Q: The target is a DUF1508 domain-containing protein from Methylobacteriaceae: MASPHYVIRRSRSGRFNFTLLAEHGRINGVVVVPTENRSKEEVAQHAREKIRALAEDLNAVASRAALP

The starting nanobody, numbered sequentially along its chain, is: QVQLVESGGGPVEAGGSLRLSCAASGRTASSYNMAWFRQAPGKEREFLSVLWSRSGSTSIADSVKGRFTMSRDPAKITVYLQMNGLKPEDTAVYYCAAFKGALIIIDGRVYNPIDWGQGTQVTVSS

Modelled complex:
């Protein structure tokens, strides 16, 4: 195969695994984005946006003081 | 910006060992995390290891844990990748990388702003 950078296929599941590797540890997760009729770059941008949203939610939860 | 120069690649027989070096230079080079990646023909670059600038600790990919070890010259901004028990499937171009913060990988692709070296070829013969 000439390149592992495949064009996004119309019938793909839209699940994108991600890893955040940091000094403090790692997070593995998945985001789901629509891939039908979208370029690889558009899908990647959308996946990054979803990861950012997850990070904001995680930060909000983790920033709470001890629960009652 | 960080300038990176890899060295130490070359041919090696299966089961052998090789030590790669990456010399970093630049005004703030010591503040960057330093990492090793590799790219086999027809594949994406694969993360291997990182040395975290703040703590000096390392993280290593499961695929090479037990065979590869990353270290740093305590007096310099040079990092090493010690590769033992080499196999033909380790044949790849090995890249040094410098980046700040955490590493983001989505479906095998790195999305950080990365300063890359030019790479050094490792060829493992059977």
């Amino acid at each position: 195969m000439a390149s592992p950078h495949y064009v996004i296929r119309r019938s793909r599941s839209g699940r994108f695994n991600f890893t955040l590797l940091a000094e403090h540890g790692r997070i593995n997760g998945v985001v789901v984005v629509p891939t039908e009729n979208r370029s690889k770059e558009e899908v990647a941008q959308h996946a990054r946006e979803k990861i950012r949203a997850l990070a904001e939610d995680l930060n909000a939860v983790a920033s709470r003081a001890a629960l009652p | 910006q960080v300038q990176l120069v890899e060295s130490g690649g070359g041919p090696v027989e299966a089961g052998g060992s090789l030590r790669l070096s990456c010399a970093a230079s630049g005004r703030t080079a010591s503040s960057y995390n330093m990492a090793w990646f590799r790219q086999a023909p027809g594949k994406e670059r694969e993360f291997l290891s990182v040395l975290w600038s703040r703590s000096g600790s390392t993280s290593i990919a499961d695929s090479v844990k037990g065979r590869f070890t990353m270290s740093r010259d305590p007096a310099k901004i040079t990092v090493y990748l010690q590769m033992n028990g080499l196999k033909p499937e380790d044949t790849a171009v090995y890249y040094c990388a410098a980046f700040k913060g955490a590493l983001i990988i989505i479906d095998g692709r790195v999305y950080n702003p990365i300063d890359w070296g030019q790479g050094t070829q490792v060829t493992v013969s059977s």

A: All structures and binding outcomes here are computed predictions, and none has been measured.

Q: Binder I106, in CDR3, has no reliable contacts, since the starting design cannot be placed confidently on the target. Is predicted binding better after I106V, or not?

A: Not better; about the same. Trimming a methyl group leaves the placement uncertain, and the starting design remains the current lead.

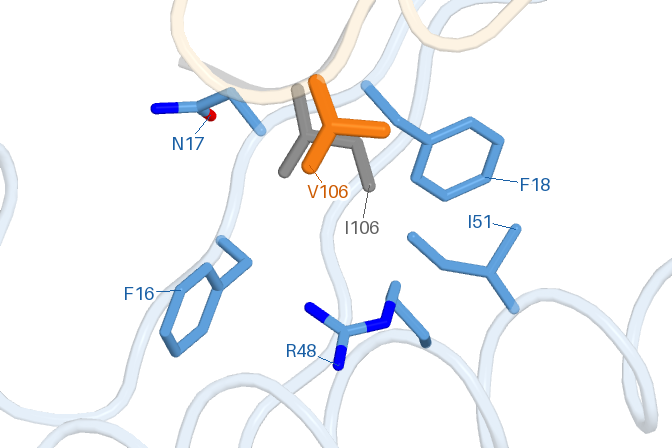
I106V with target F16, F18 and I51; the old side chain is gray, the new one orange and the target's residues blue. Throughout, dashed lines are the polar contacts of just the one model drawn; the text follows the consensus of the predictions, so the two can differ.

Q: R109, in the same loop, also lacks a known partner. Does R109D outperform the current lead?

A: No, they are predicted to perform alike. Reversing the charge yields no dependable pose and is not kept.

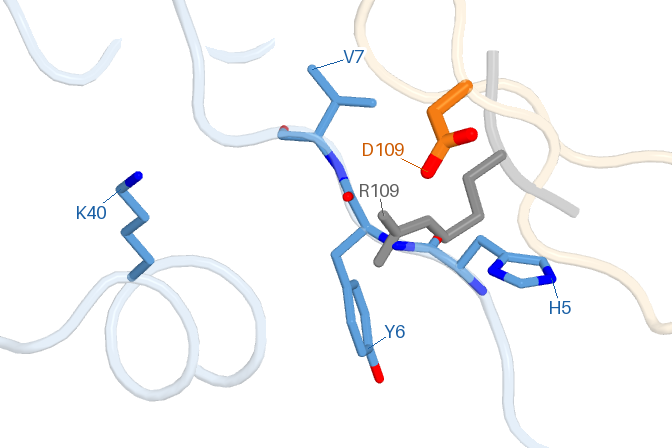
R109D with target H5, Y6, V7 and K40.

Q: Contacts for CDR3's A102 and Y111 are equally uncertain. Does A102T+Y111R improve, impair or maintain binding?

A: It likely maintains predicted binding. The added hydroxyl and positive charge leave the pose unresolved, so both are dropped.

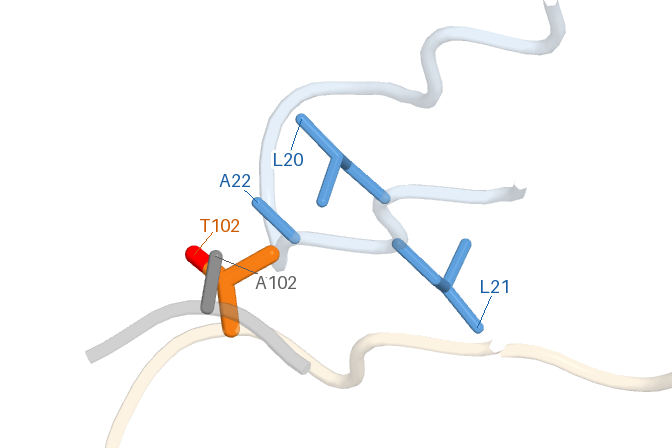
A102T with target L20, L21 and A22.

Q: I104, also in CDR3, has no established contacts. What does I104L do to predicted affinity?

A: It raises it greatly, making this the current lead. A credible pose emerges, with L104 lightly touching target strand residues F18, T19 and L20. Leucine branches farther from the backbone than isoleucine, which may let the loop settle against that strand.

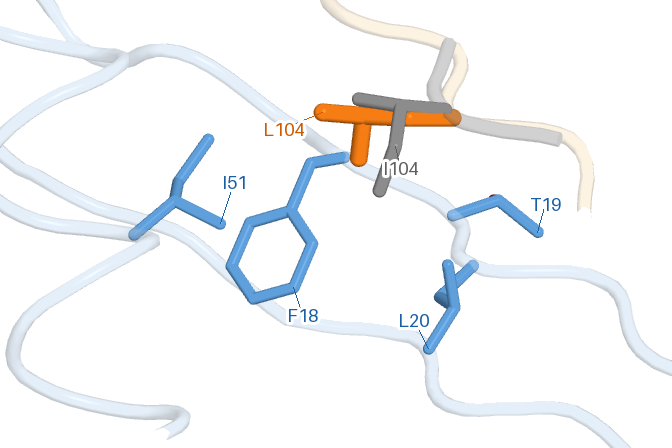
I104L with target F18, T19, L20 and I51.

Q: S57 in CDR2 grazes target E23. D107 in CDR3 rests on target F16, pairs backbones with N17 and makes another hydrogen bond to N17's backbone. Is binding better after S57N+D107L?

A: No, it is predicted to be worse, and the lead stands. N57 has no lasting contact. L107 keeps the packing and backbone pairing but lacks the extra bond. Either loss could contribute.

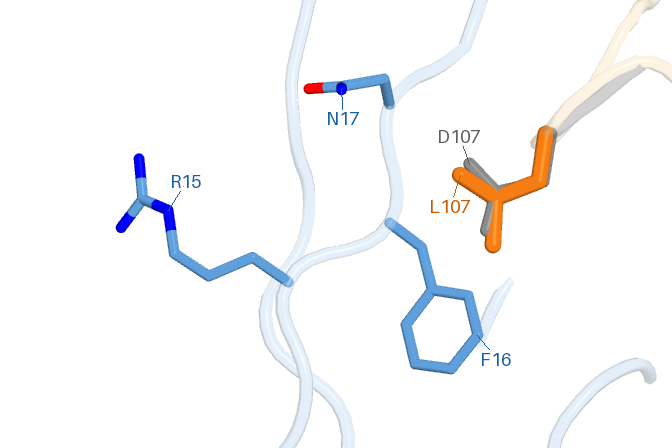
D107L with target R15, F16 and N17.

Q: S55 in CDR2 hydrogen-bonds to target E23. Does S55T outperform the current lead?

A: No, their computed binding is similar, so serine stays. Threonine keeps the bond and adds packing on E23, suggesting that the shared hydroxyl is what matters.

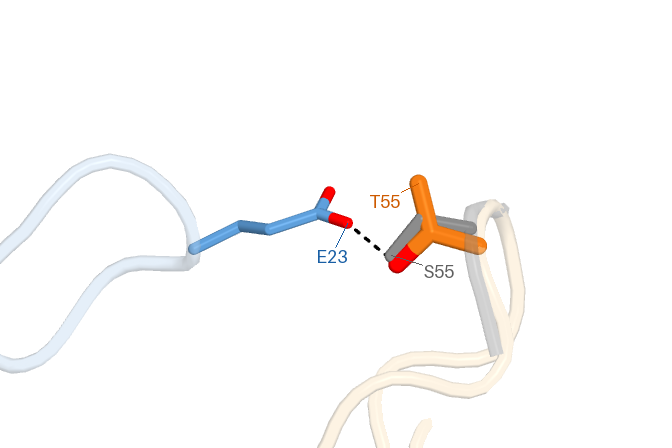
S55T with target E23.

Q: V50 in CDR2 brushes target L21, and I105 in CDR3 pairs backbones with target T19. What is the estimate for V50I+I105H?

A: It likely impairs predicted binding and is set aside. I50 packs on L21, H105 keeps its pairing and leans on T19, and binder L104 gains target L20. The pose shifts, however, so the new contacts may come with a poorer overall fit.

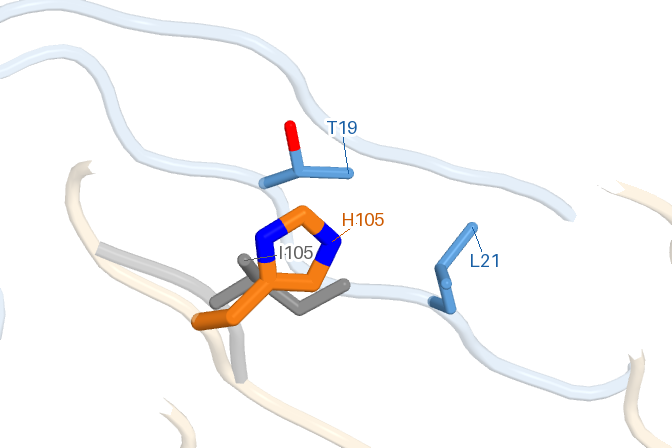
I105H with target T19 and L21.

Q: In CDR3, I106 lies against target F16 and I51, while N112 makes no stable contact. What does I106L+N112G do to affinity?

A: It raises predicted affinity, and this becomes the current lead. L106 meets target F18, A47 and I51, and binder L104 also reaches I51. Binder L103 loses its packing on target L21, and D107 its extra bond to N17. The leucines plausibly fill the hydrophobic patch between strand and helix better, though G112, still without a partner, could help the loop bend.

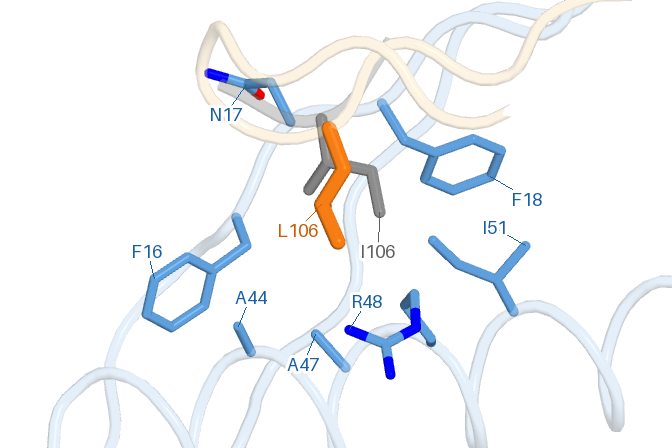
I106L with target F16, F18, A47 and I51.

Q: Binder A102 sits against target A22, and L104 against F18 and I51. Is binding better after A102L+L104K?

A: No, the prediction is far worse, with no trustworthy pose, so the lead stays. Lysine brings charge to a hydrophobic patch and leucine may crowd A22; either could be responsible.

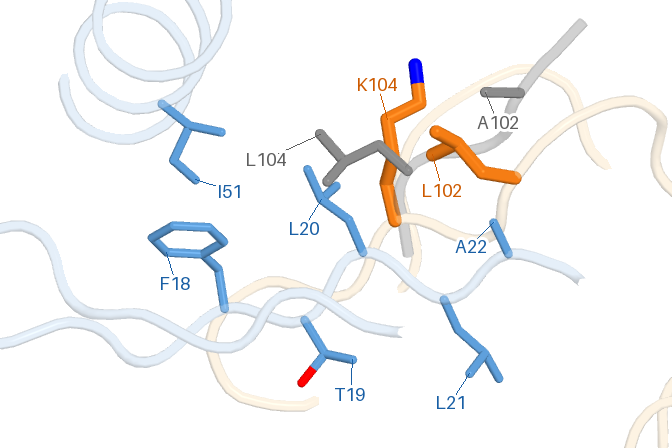
A102L+L104K with target F18, L20, A22 and I51.

Q: Binder S57 now has no consistent contact, and A102 rests on target A22. Does S57D+A102P outperform the current lead?

A: No, it is predicted to underperform and is dropped. D57 finds no partner, P102 still meets A22, and binder R109 gains target A44. But binder S55 loses both its hydrogen bonds to target E23, perhaps because proline reshapes CDR3 or aspartate adds negative charge near E23.

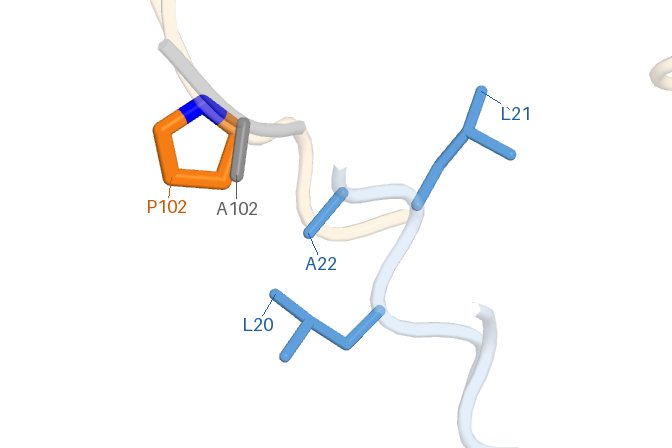
A102P with target L20, L21 and A22.

Q: L103 in CDR3 pairs backbones with target L21. Does L103I improve, impair or maintain binding?

A: It likely maintains predicted binding, so leucine stays. Isoleucine preserves the pairing and adds packing on L21, suggesting that the backbone does most of the work here.

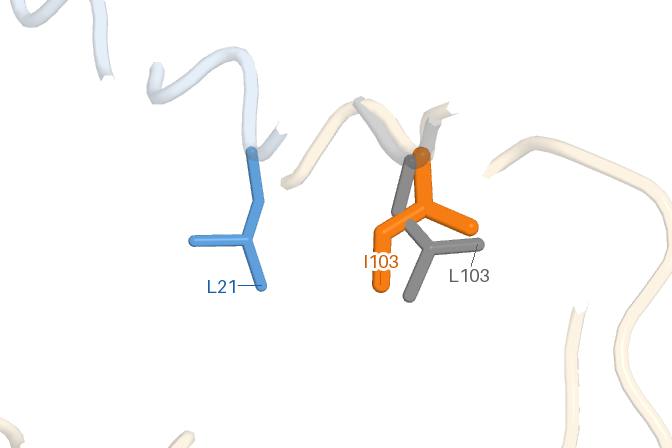
L103I with target L21.

Q: S59 in CDR2 skims target R26, while D107 packs on target F16 and pairs backbones with N17. What does S59A+D107L do to affinity?

A: It leaves predicted affinity about level, and neither is kept. A59 still skims R26. L107 trades its pairing for packing on target V43 and A44 as well as F16. Binder L106 gains target R48, while Y111 loses its hydrogen bond there. Gains and losses may cancel.

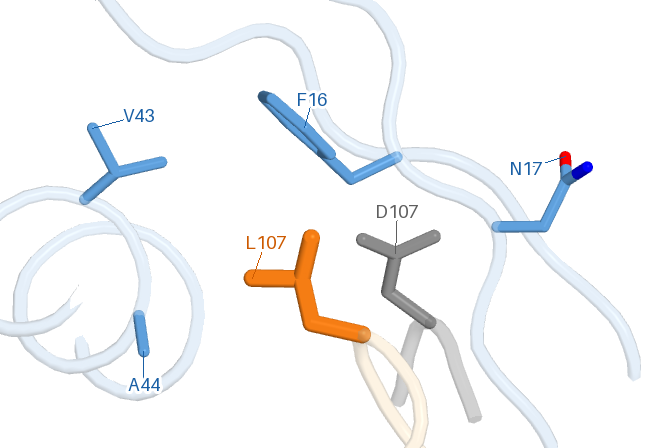
D107L with target F16, N17, V43 and A44.

Q: Binder I105 pairs backbones with target T19, and D107 still holds target F16 and N17. Is binding better after I105L+D107G?

A: Better, yes, by prediction, and this is now the current lead. L105 keeps the pairing and packs on T19, while G107 only grazes N17. Binder R109 gains target A44, and Y111 loses its bond to R48. Glycine may ease the loop's turn, or leucine may fit better; their effects cannot be separated.

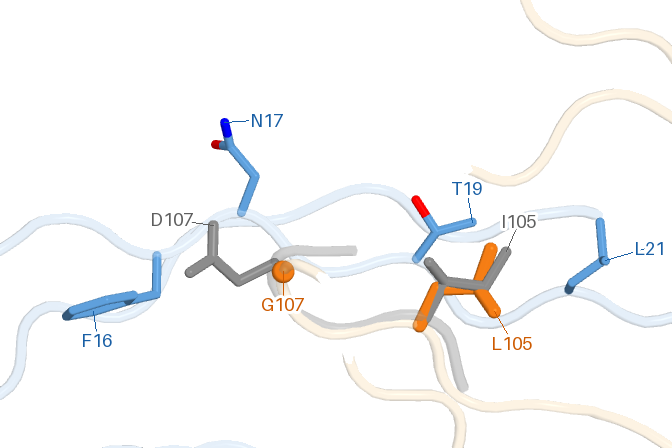
I105L+D107G with target F16, N17 and T19.

Q: Binder S55 makes two hydrogen bonds to target E23, and L103 pairs backbones with target L21. Does S55N+L103F outperform the current lead?

A: No, it underperforms in the prediction, so the lead holds. F103 keeps the pairing and packs on L21, but N55 hardly reaches E23. Losing the hydroxyl's bonding is a plausible cause, though the bulkier ring may contribute.

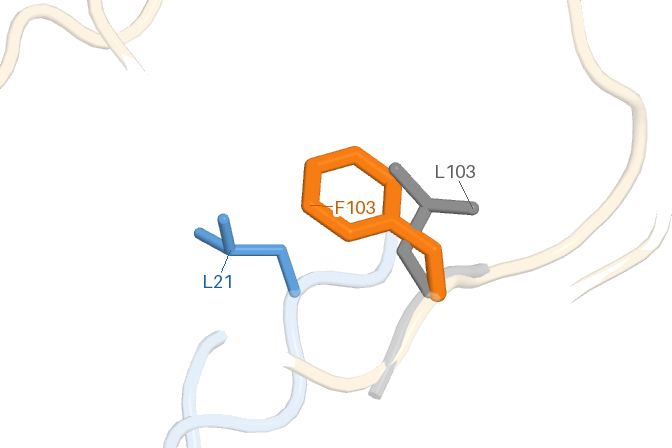
L103F with target L21.

Q: W52 in CDR2 covers target L21, A22 and E23. What is the estimate for W52N?

A: It likely impairs predicted binding severely, so tryptophan stays. N52 hydrogen-bonds to E23's backbone and binder F99 picks up L21, but these apparently cannot replace the broad surface of an indole ring.

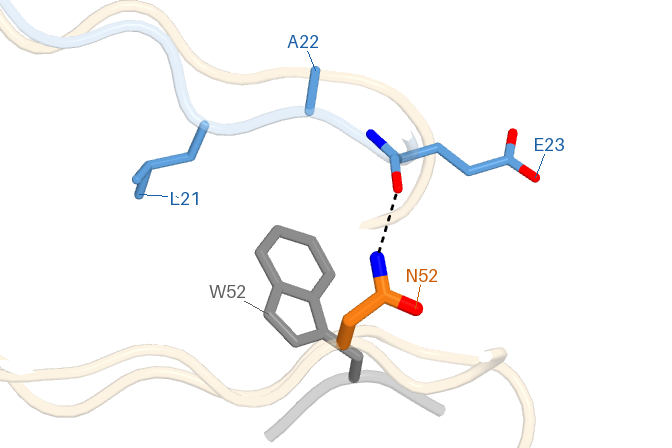
W52N with target L21, A22 and E23.

Q: R54 in CDR2 lightly touches target E23, and Y111 in CDR3 lies against target R48. What does R54Y+Y111R do to affinity?

A: It sharply reduces predicted affinity, and both are discarded. Y54 packs on E23 and binder G107 pairs backbones with target N17, but R111 puts positive charge beside R48. Binder L106 loses target I51, and R109 loses A44. Repulsion probably disturbs the loop, and removing R54's charge near E23 could also hurt.

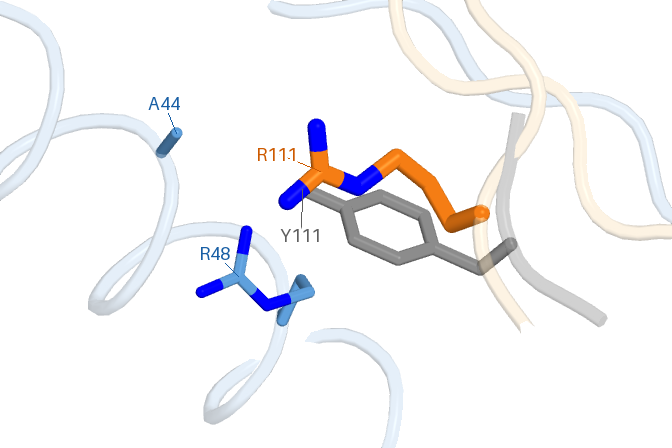
Y111R with target A44 and R48.

Q: Binder L104 nestles against target F18 and I51. Is binding better after L104I?

A: No, it is modelled as worse, and leucine stays. Isoleucine keeps I51 but loses F18. The two are equal in size, so shape probably lets leucine bridge strand and helix.

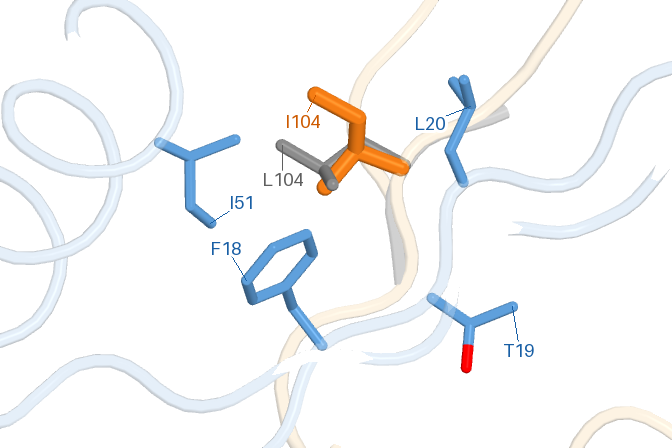
L104I with target F18, L20 and I51.

Q: Binder L104 contacts target F18 and I51, while L105 packs and pairs backbones with target T19. Does L104Y+L105Y outperform the current lead?

A: No, it is predicted to underperform badly and is not kept. No reliable pose remains. The rings may be too bulky for this stretch, though neither can be blamed alone.

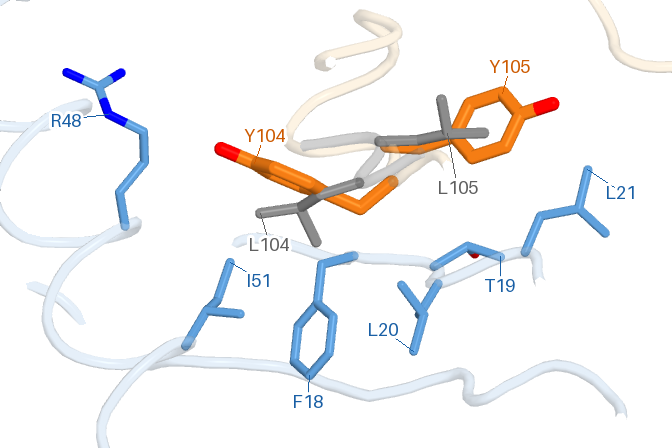
L104Y+L105Y with target F18, T19, L20 and I51.

Q: Which design is best overall?

A: The one carrying I104L+I105L+I106L+D107G+N112G. Its predicted binding is far better than the start's, with moderate confidence in the interface: QVQLVESGGGPVEAGGSLRLSCAASGRTASSYNMAWFRQAPGKEREFLSVLWSRSGSTSIADSVKGRFTMSRDPAKITVYLQMNGLKPEDTAVYYCAAFKGALLLLGGRVYGPIDWGQGTQVTVSS

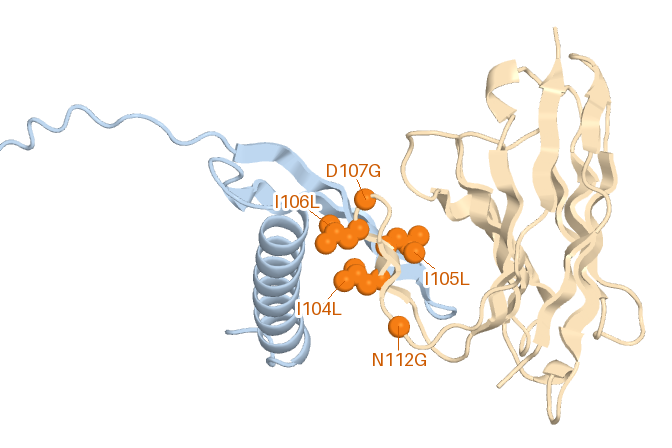
The final complex, with the target pale blue, the binder pale orange and side chains differing from the start as orange spheres.

Q: What does this target want from a binder?

A: The predictions favor a CDR3 running along the target's strand, with binder positions 103 and 105 pairing backbones with L21 and T19. Leucine or isoleucine suits 103. Leucine at 104, the best-supported choice, bridges target F18 and I51, and leucine at 106 meets A47 and I51. L105, L106 and the glycines at 107 and 112 arrived in pairs, so their individual value is less certain.

Around that core, the predictions favor a small residue at binder 102 against target A22, tryptophan at 52 across L21 to E23, and a small hydroxyl side chain at 55 for E23. Binder F47, in the framework, and V50 also cover target L21. On the target's helix, binder R109 forms a salt bridge with E41 and packs on A44, while Y111 rests on R48.

They argue against isoleucine at 104 or asparagine in place of W52 and, from paired replacements only, against charge or large rings at 104 and positive charge facing target R48. Extra contacts alone do not ensure better predicted binding.